# Mutating an antibody Fv against a Deinococcus response regulator

The target was a response regulator transcription factor from Deinococcus, possibly a single domain of it. The antibody's site lay mostly on helices and the loops between them, and mixed nonpolar surface with charged side chains and exposed backbone.

Target sequence: MDGIQTAAEVKRGWPGSGIRVPHATSPLTPRETEVLRLIADGQGNREIAEQLGMSVSTVKLHVQDILVKLRAADRTQAAVQALRRGLL

Starting Fv: VH: EVQLVESGGGLVQPGGSLRLSCAASGFTISDYFIHWVRQAPGKGLEWVARIRTGTGSIRYADSVKGRFTISADTSKNTAYLQMNSLRAEDTAVYYCAKGQRSILLGGLDVWGQGTLVTVSS VL: DIQMTQSPSSLSASVGDRVTITCRASQDLNASGVNLLAWYQQKPGKAPKLLIYWADKLESGVPSRFSGSGSGTDFTLTISSLQPEDFATYYCQQFYSSPFTFGQGTKVEIK

Computed backbone of the complex, before any changes:
Amino acid sequence: MDGIQTAAEVKRGWPGSGIRVPHATSPLTPRETEVLRLIADGQGNREIAEQLGMSVSTVKLHVQDILVKLRAADRTQAAVQALRRGLL
Amino acid sequence: EVQLVESGGGLVQPGGSLRLSCAASGFTISDYFIHWVRQAPGKGLEWVARIRTGTGSIRYADSVKGRFTISADTSKNTAYLQMNSLRAEDTAVYYCAKGQRSILLGGLDVWGQGTLVTVSS
Amino acid sequence: DIQMTQSPSSLSASVGDRVTITCRASQDLNASGVNLLAWYQQKPGKAPKLLIYWADKLESGVPSRFSGSGSGTDFTLTISSLQPEDFATYYCQQFYSSPFTFGQGTKVEIK
């Protein structure tokens, strides 16, 4: 289970839970981590753009970069991966 | 004790409006998703809408988009469903339910007892 | 939209029976090793109650005779030994994408 949080751990403590992340170096930049956190909070690209003060086009590029870095097929998979790995 | 209590249901004519309330106690609604789910008499569950009050993220079912508005007042620890342009097919028991801190955790773990909305001439 | 189809629509069983209910999704619910599906029990005149989340995780306070299994598009709720209080309608729900659709329900009746 190293680097992978259980469902109960994630359920109890999202976000700011104090759940200790096993030391896997995050492949994401701080900005990409911000975007992914908002994806996990259920936000779409327009809402993310408004909250972070960037264009929708820029958000889409960040999402694309995140998907490539995490080898995730879509934003749902990226967000689940991030939750379970404690990247956020 | 974690609780949700719906109110505001009643009888309304087609085309009318009604506002439902979902009062929470035992937890802070801004930390969680709040969902509305409805059940027409003798029918199954239909997801209607959800809000993440802390971020303002909102989603609706296609059947209610443009007619229903979900909102919350964190100072009152209460979520709302404003229902406009009501139709006979909106007749249902309306439940509010607490989701998790992340949309992806799934599972609506606390439900109110429901409030009946009847749309009839 | 992801359609959720439950089978059977209803069933009759005796106390002590093993009961199996299935739920099929129109697309894969597995996201990075997690199946984004929940199961609920609803008794007549009552609000639904969460039984299972992430397809196979038992919610706190739910009896251990309930279990969930399956992956991808095909999921199963099992009651290992049916009790009189398990007479209810059971629903699955997906959490992969909005709208977060439910199955049509499975009514479990006691013979």
């Amino acid at each position: 289970m190293d680097g992978i949080q259980t469902a109960a751990e994630v359920k109890r403590g999202w976000p700011g839970s104090g759940i200790r992340v096993p030391h896997a170096t995050s492949p994401l930049t701080p900005r990409e981590t911000e975007v992914l956190r908002l994806i996990a909070d259920g936000q779409g690209n327009r809402e993310i753009a408004e909250q972070l003060g960037m264009s929708v086009s820029t958000v889409k590029l960040h999402v694309q970069d995140i998907l490539v870095k995490l080898r995730a097929a879509d934003r749902t998979q990226a967000a689940v991966q991030a939750l379970r790995r404690g990247l956020l | 004790e974690v609780q949700l209590v719906e109110s505001g249901g009643g009888l309304v004519q087609p085309g009318g409006s009604l506002r439902l309330s979902c009062a929470a106690s035992g937890f802070t609604i801004s930390d969680y998703f709040i969902h509305w789910v409805r059940q027409a008499p003798g029918k199954g569950l239909e997801w209607v809408a959800r809000i993440r009050t802390g971020t303002g993220s909102i989603r609706y079912a296609d059947s209610v988009k443009g007619r229903f508005t979900i909102s919350a007042d964190t100072s009152k620890n209460t979520a709302y469903l404003q229902m406009n342009s009501l139709r006979a097919e909106d007749t249902a028991v309306y439940y509010c339910a607490k989701g998790q801190r992340s949309i992806l955790l799934g599972g609506l773990d606390v439900w109110g007892q429901g409030t009946l909305v009847t749309v009839s001439s | 939209d992801i359609q959720m189809t439950q089978s059977p629509s209803s069933l009759s069983a005796s106390v002590g029976d093993r009961v199996t209910i299935t739920c099929r999704a129109s697309q894969d619910l597995n996201a990075s090793g997690v199946n984004l599906l929940a199961w609920y029990q609803q008794k007549p005149g009552k609000a639904p109650k969460l039984l299972i989340y992430w397809a196979d995780k038992l919610e706190s306070g739910v009896p251990s005779r309930f279990s969930g299994s399956g992956s991808g598009t095909d999921f199963t709720l099992t009651i290992s030994s049916l009790q009189p209080e398990d007479f209810a309608t059971y629903y699955c729900q997906q959490f992969y994408s909005s709208p977060f659709t439910f199955g049509q329900g499975t009514k479990v009746e006691i013979k």

Every structure and binding outcome described here was predicted by a model, and none was measured. Numbering runs sequentially along each chain. Binder residues are marked VH or VL, and unmarked residues belong to the target. Each variant was made from, and compared with, the best design so far, called the incumbent.

1. The first variant combined VH I103L, VH L105F and VL A31Q. In CDR-H3, VH Ile103 grazed target Ala40 and Gly42, and VH Leu105 lay against Val10 and Lys11; in CDR-L1, VL Ala31 met Gln77 and Val80. All told, the variant was predicted to bind far more weakly. It could not be placed reliably, so no single mutation could be blamed.

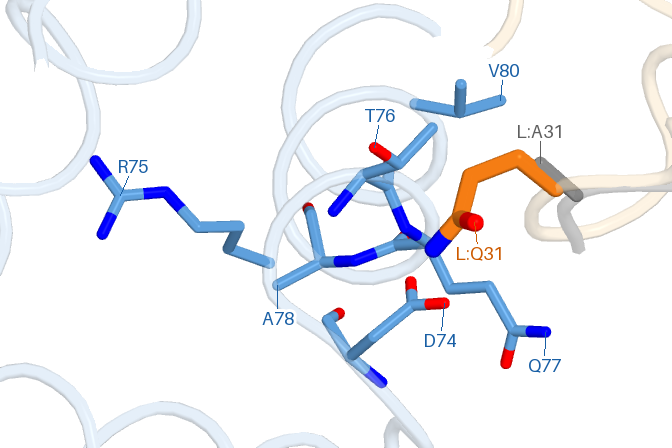
VL A31Q overlaid on the earlier pose near Gln77 and Val80, with the old side chain gray, the new one orange and target residues blue. The close-ups each come from a single predicted structure, whose polar contacts are dashed; the discussion ignores those that don't recur across predictions.

2. Next came VH R50N, VH S57H and VL W54I. VH Arg50 and VH Ser57, in CDR-H2, both hydrogen-bonded to the Gly42 backbone, while VL Trp54, in CDR-L2, rested on Ala7 and Arg84. It would seem that the trio left predicted affinity far lower. No dependable pose emerged; disturbing three contacting residues together may have removed too much support.

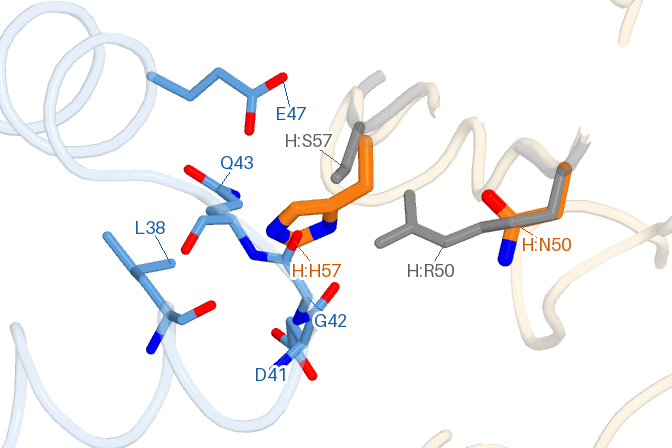
VH S57H and VH R50N overlaid on the earlier pose, beside target Asp41, Gly42 and Gln43.

3. VH R59S shortened a CDR-H2 arginine that hydrogen-bonded to the Gly42 backbone and formed a salt bridge with Glu47. The substitution was about neutral for computed affinity, and the incumbent stayed. The serine made no lasting contact, and VH Ser102 left Leu83, suggesting that these interactions contributed little on balance.

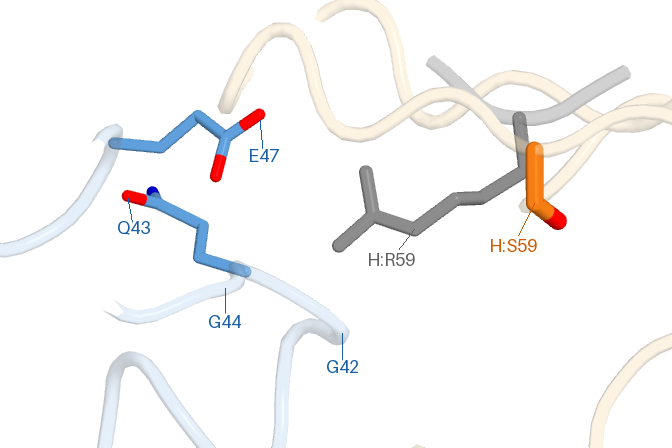
VH R59S beside target Gly42 and Glu47.

4. VH F33R accompanied VL V34S and VL K57M. VH Phe33 (CDR-H1) brushed Asp41 and Gly42, VL Val34 (CDR-L1) sat against Val80 and Arg84, and VL Lys57 (CDR-L2) touched Ala7. Per the model, the combination probably lowered affinity. Lost nonpolar packing was one possible cause, but the pose was too uncertain to tell.

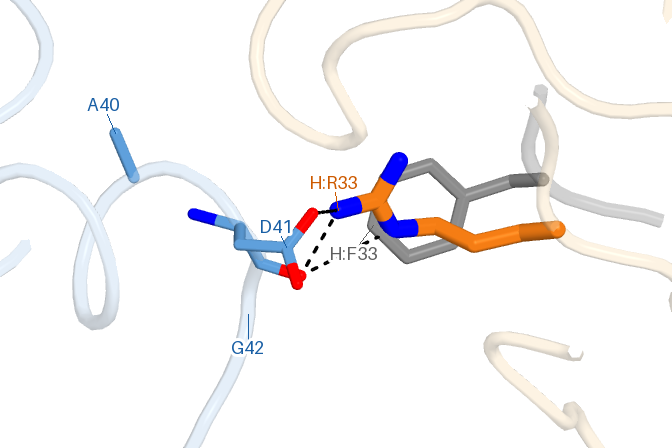
VH F33R near target Ala40, Asp41 and Gly42.

5. VH L104F enlarged a CDR-H3 leucine nestled against Thr76, Ala79 and Val80. The variant gained predicted affinity and became the incumbent. Phenylalanine kept those partners and also reached Ala40, so its broad ring probably covered this largely nonpolar patch more completely.

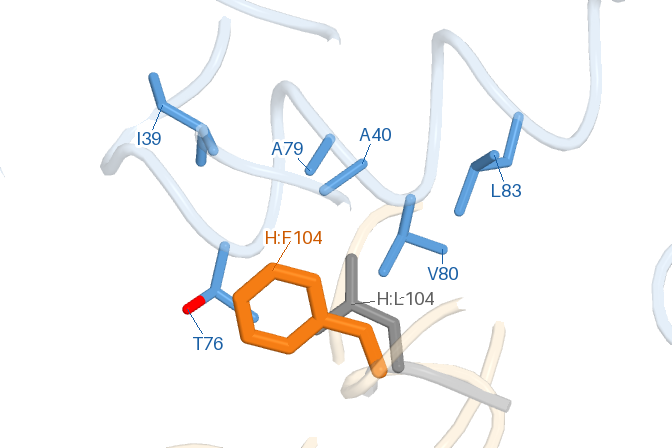
VH L104F among target Ala40, Thr76, Ala79 and Val80.

6. VH S57T came with VL S98R and VL P99T. VH Ser57 bonded to the Gly42 backbone, whereas neither VL residue, both in CDR-L3, had a steady partner. The model expected binding to rise sharply, and all three mutations were carried forward. VH Thr57 packed against and hydrogen-bonded to Asp41 and Gln43, VL Arg98 touched Gly42 and paired with Glu47, and VL Thr99 stayed unengaged. VH Arg52 and VH Thr55 gained bonds to Asp41, while VH Arg50 lost its bond to Gly42 and VH Arg59 its bridge to Glu47. The reorganized polar network plausibly explained the gain, though no mutation was isolated.

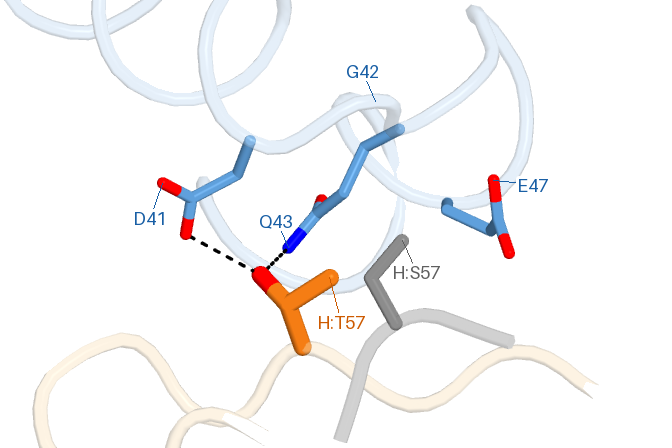
VH S57T beside target Asp41, Gly42 and Gln43.

7. VH R101Y replaced a CDR-H3 arginine that lay on Gly13, near the likewise positive Arg20. All told, the variant bound about the same in the model and was not kept. Tyrosine retained Gly13 and hydrogen-bonded to the Val10 backbone. Neither that bond nor the removal of a like charge seemed to count for much.

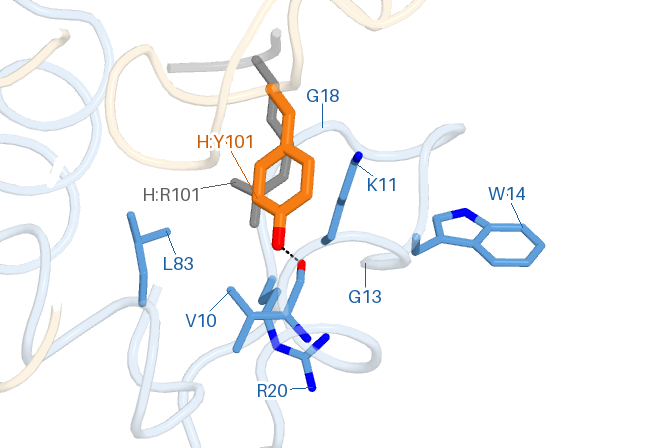
VH R101Y with target Val10, Gly13 and Arg20.

8. VH R101Y returned alongside VH F104H. The arginine touched Gly13, and the phenylalanine covered Ala40, Thr76, Ala79 and Val80. It would seem that the pair left modelled affinity much lower. The binder shifted, with tyrosine against Val10 and histidine only skimming Ile39, Ala40 and Gly42. Since VH R101Y alone had been neutral, the likelier cause was putting polar histidine at a nonpolar patch.

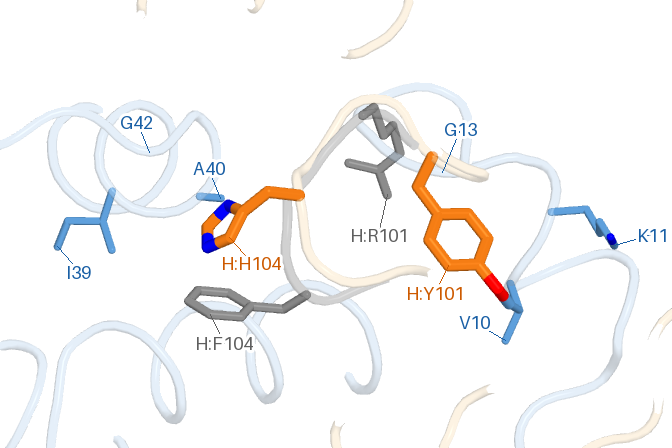
VH R101Y and VH F104H near target Val10 and Ala40, with the old binder overlaid on the variant's pose.

9. This variant carried VH Q100E, VL R98S and VL T99L. Only VL Arg98 had steady partners, Gly42 and Glu47; VH Gln100, in CDR-H3, and VL Thr99 had none. The substitutions reduced predicted affinity. The glutamate formed a salt bridge with Lys11, the serine scarcely reached Gly42, and the leucine stayed unengaged. Losing the arginine may have outweighed the new bridge, even though VH Arg59 took over Glu47.

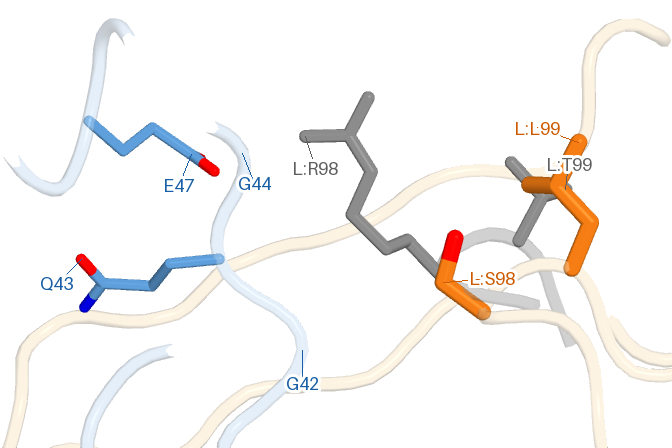
VL R98S and VL T99L near target Gly42 and Glu47.

10. VH L105Y changed a CDR-H3 leucine that now leaned on Leu83. Per the model, it probably lowered affinity. Tyrosine kept Leu83 and added packing and a hydrogen bond at the backbone of Arg12, but the binder moved. Accommodating the larger ring may have cost more than the added contacts returned.

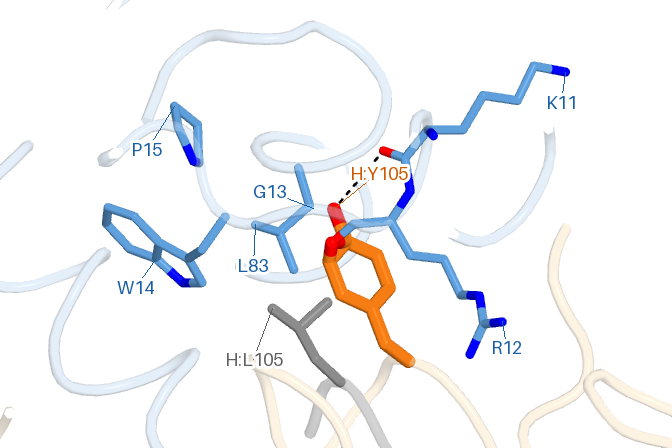
VH L105Y with target Arg12 and Leu83.

11. VL L36E put a carboxylate where a CDR-L1 leucine met Val80. The variant lost a great deal of predicted affinity. No trustworthy pose remained, but burying a charge against valine would be costly, because the charge gives up water without gaining a partner.

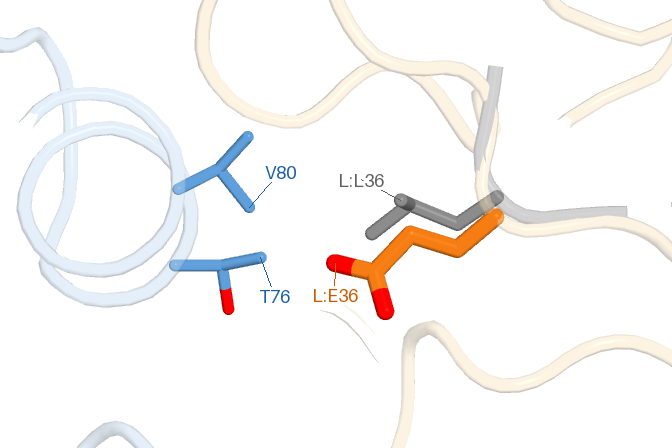
VL L36E overlaid on the earlier pose, near target Thr76 and Val80.

12. VL R98N exchanged the CDR-L3 arginine that lay on Gly42 and paired with Glu47. The model expected binding to fall. Asparagine bonded to the Gly42 backbone, but the salt bridge disappeared, as did the VH Thr57 bond to the Asp41 side chain. Consistent with variant 9, a long, positive side chain appeared to suit this position better than a short, neutral one.

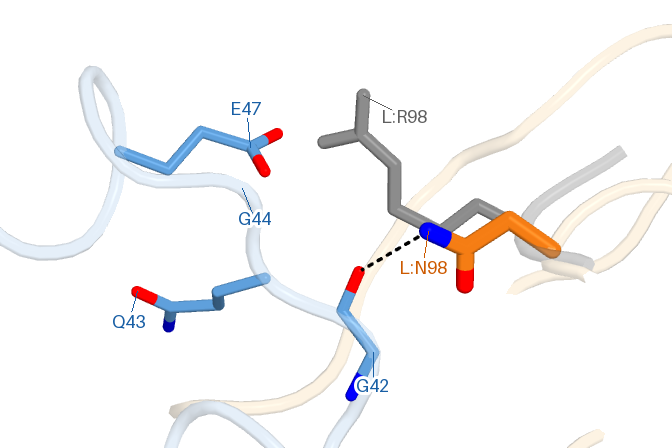
VL R98N beside target Gly42 and Glu47.

13. VH T57V swapped a hydroxyl for a methyl in the CDR-H2 threonine that hydrogen-bonded to Asp41 and Gln43. All told, the variant was predicted to bind more weakly. Valine merely rested on Gln43, and VH Thr55 also let go of Asp41. Because valine and threonine are similar in shape, the comparison pointed to the hydroxyl's bonds.

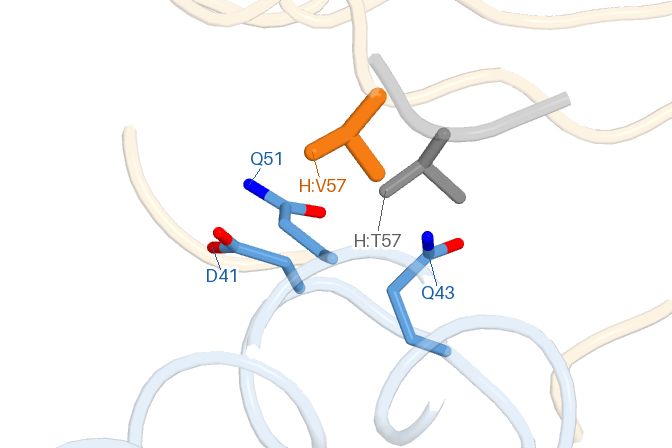
VH T57V with target Asp41, Gln43 and Gln51.

14. VL G33Q added a side chain to a CDR-L1 glycine just within reach of Arg84. It would seem that this left computed affinity about where it was, so the incumbent stood. Glutamine also only grazed Arg84, as might be expected at the interface's edge.

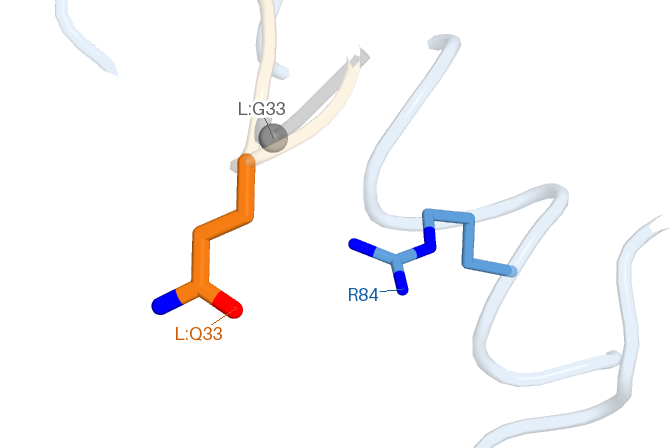
VL G33Q near target Arg84.

15. VH I103M altered a CDR-H3 isoleucine that now packed against Asp41 and Gly42 and shared a backbone-to-backbone hydrogen bond with Ala40. The substitution greatly reduced predicted affinity. Methionine preserved the bond but lost the packing, and the pose moved. Isoleucine's compact, branched shape may have braced the loop in a way flexible methionine could not.

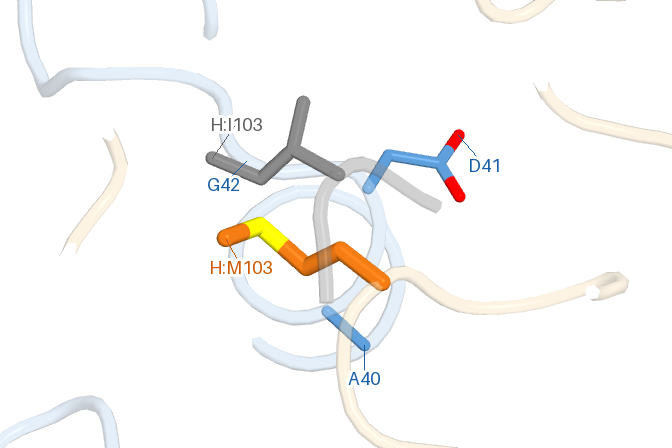
VH I103M beside target Ala40, Asp41 and Gly42.

16. VH L105Y was paired with VL G33Y, replacing the leucine on Leu83 and the glycine near Arg84. Per the model, the pair probably lowered affinity steeply. VH Tyr105 lay against Trp14 and Leu83, VL Tyr33 hardly met Arg84, and VH Thr55 lost its backbone bond to Gln51. VH L105Y had already been unfavorable alone, but the contacts did not explain the larger drop.

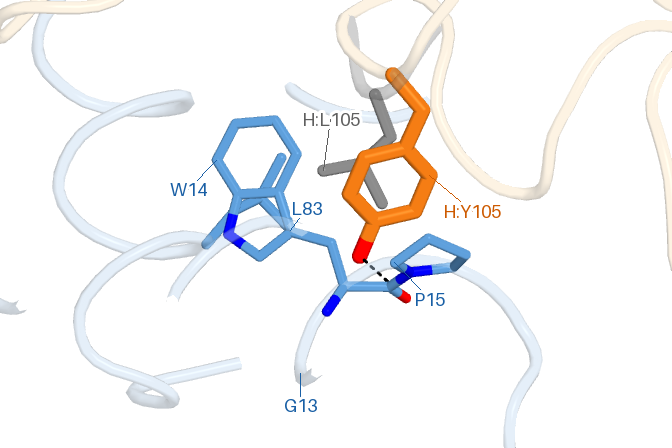
VH L105Y with target Trp14 and Leu83.

17. VH F33S removed a CDR-H1 ring that by now rested on Asp41. The variant lost affinity in the model. Serine found no steady partner, VH Thr57 stopped packing against Asp41, and VH Thr55 lost its bond to Gln51. The ring may therefore have supported CDR-H2 as well as touching the target.

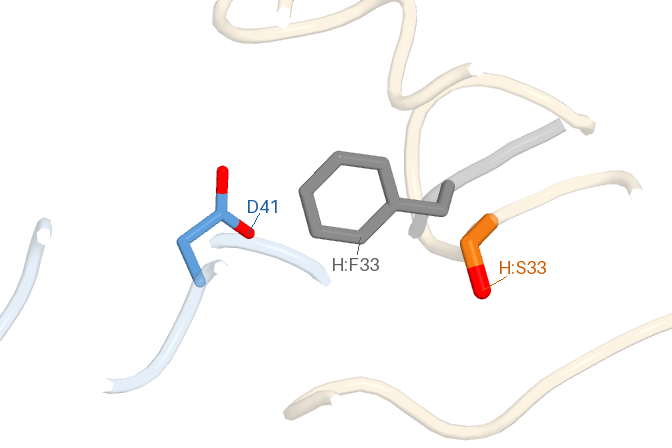
VH F33S near target Asp41.

18. VL K57R was combined with VL Y96R. The CDR-L2 lysine no longer had a steady contact, while the CDR-L3 tyrosine hydrogen-bonded to Asp74 and lay on Thr76. The model expected binding to rise, and the variant became the incumbent. VL Arg96 kept Thr76 and formed a salt bridge with Asp74, and VL Arg57 reached Ala7. Either contact could have helped, apparently outweighing like charges between VL Arg57 and Arg84 and between VH Arg52 and Arg37.

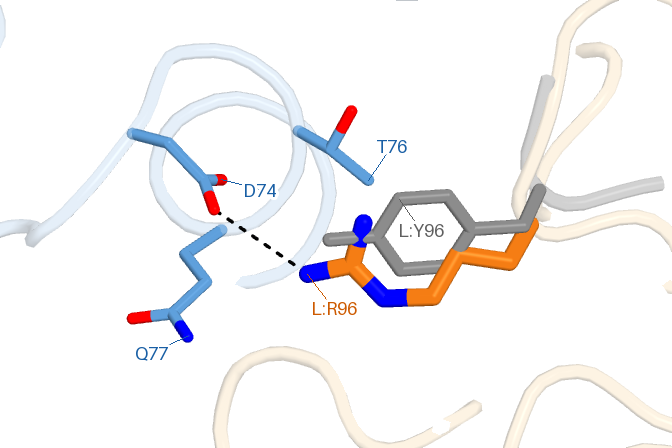
VL Y96R with target Asp74, Thr76 and Gln77.

Variant 18 was the best design overall, carrying VH S57T and L104F with VL K57R, Y96R, S98R and P99T. Its interface was modelled with confidence, and it was predicted to bind far better than the starting Fv.

Final Fv: VH: EVQLVESGGGLVQPGGSLRLSCAASGFTISDYFIHWVRQAPGKGLEWVARIRTGTGTIRYADSVKGRFTISADTSKNTAYLQMNSLRAEDTAVYYCAKGQRSIFLGGLDVWGQGTLVTVSS VL: DIQMTQSPSSLSASVGDRVTITCRASQDLNASGVNLLAWYQQKPGKAPKLLIYWADRLESGVPSRFSGSGSGTDFTLTISSLQPEDFATYYCQQFRSRTFTFGQGTKVEIK

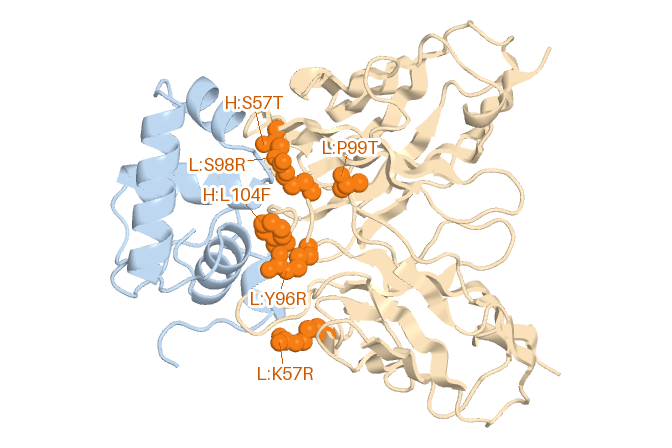
The final complex, with the target pale blue, the binder pale orange and side chains that differ from the start as orange spheres.

Against this target, the predictions favored a closely fitted nonpolar core: phenylalanine at VH 104 over Ala40, Thr76, Ala79 and Val80, isoleucine at VH 103, and leucines at VH 105 and VL 36 against Leu83 and Val80, respectively. Around Asp41 and Gln43, they favored threonine's hydroxyl at VH 57, with VH Arg52, VH Thr55 and an aromatic ring at VH 33 nearby.

They also favored arginines in CDR-L3, near the target's acidic residues. VL Arg96 paired with Asp74 but was never tested alone. VL Arg98 paired with Glu47 when introduced, although the final model showed it contacting only Gly42. VH 59, VH 101 and VL 33 each tolerated the one mutation tried there alone.

The predictions argued against charged or polar replacements in the core, methionine at VH 103, tyrosine at VH 105, and shorter side chains at VH 33 or VL 98. Nor did they reward an extra hydrogen bond or salt bridge when it came with a shifted pose or the loss of established contacts.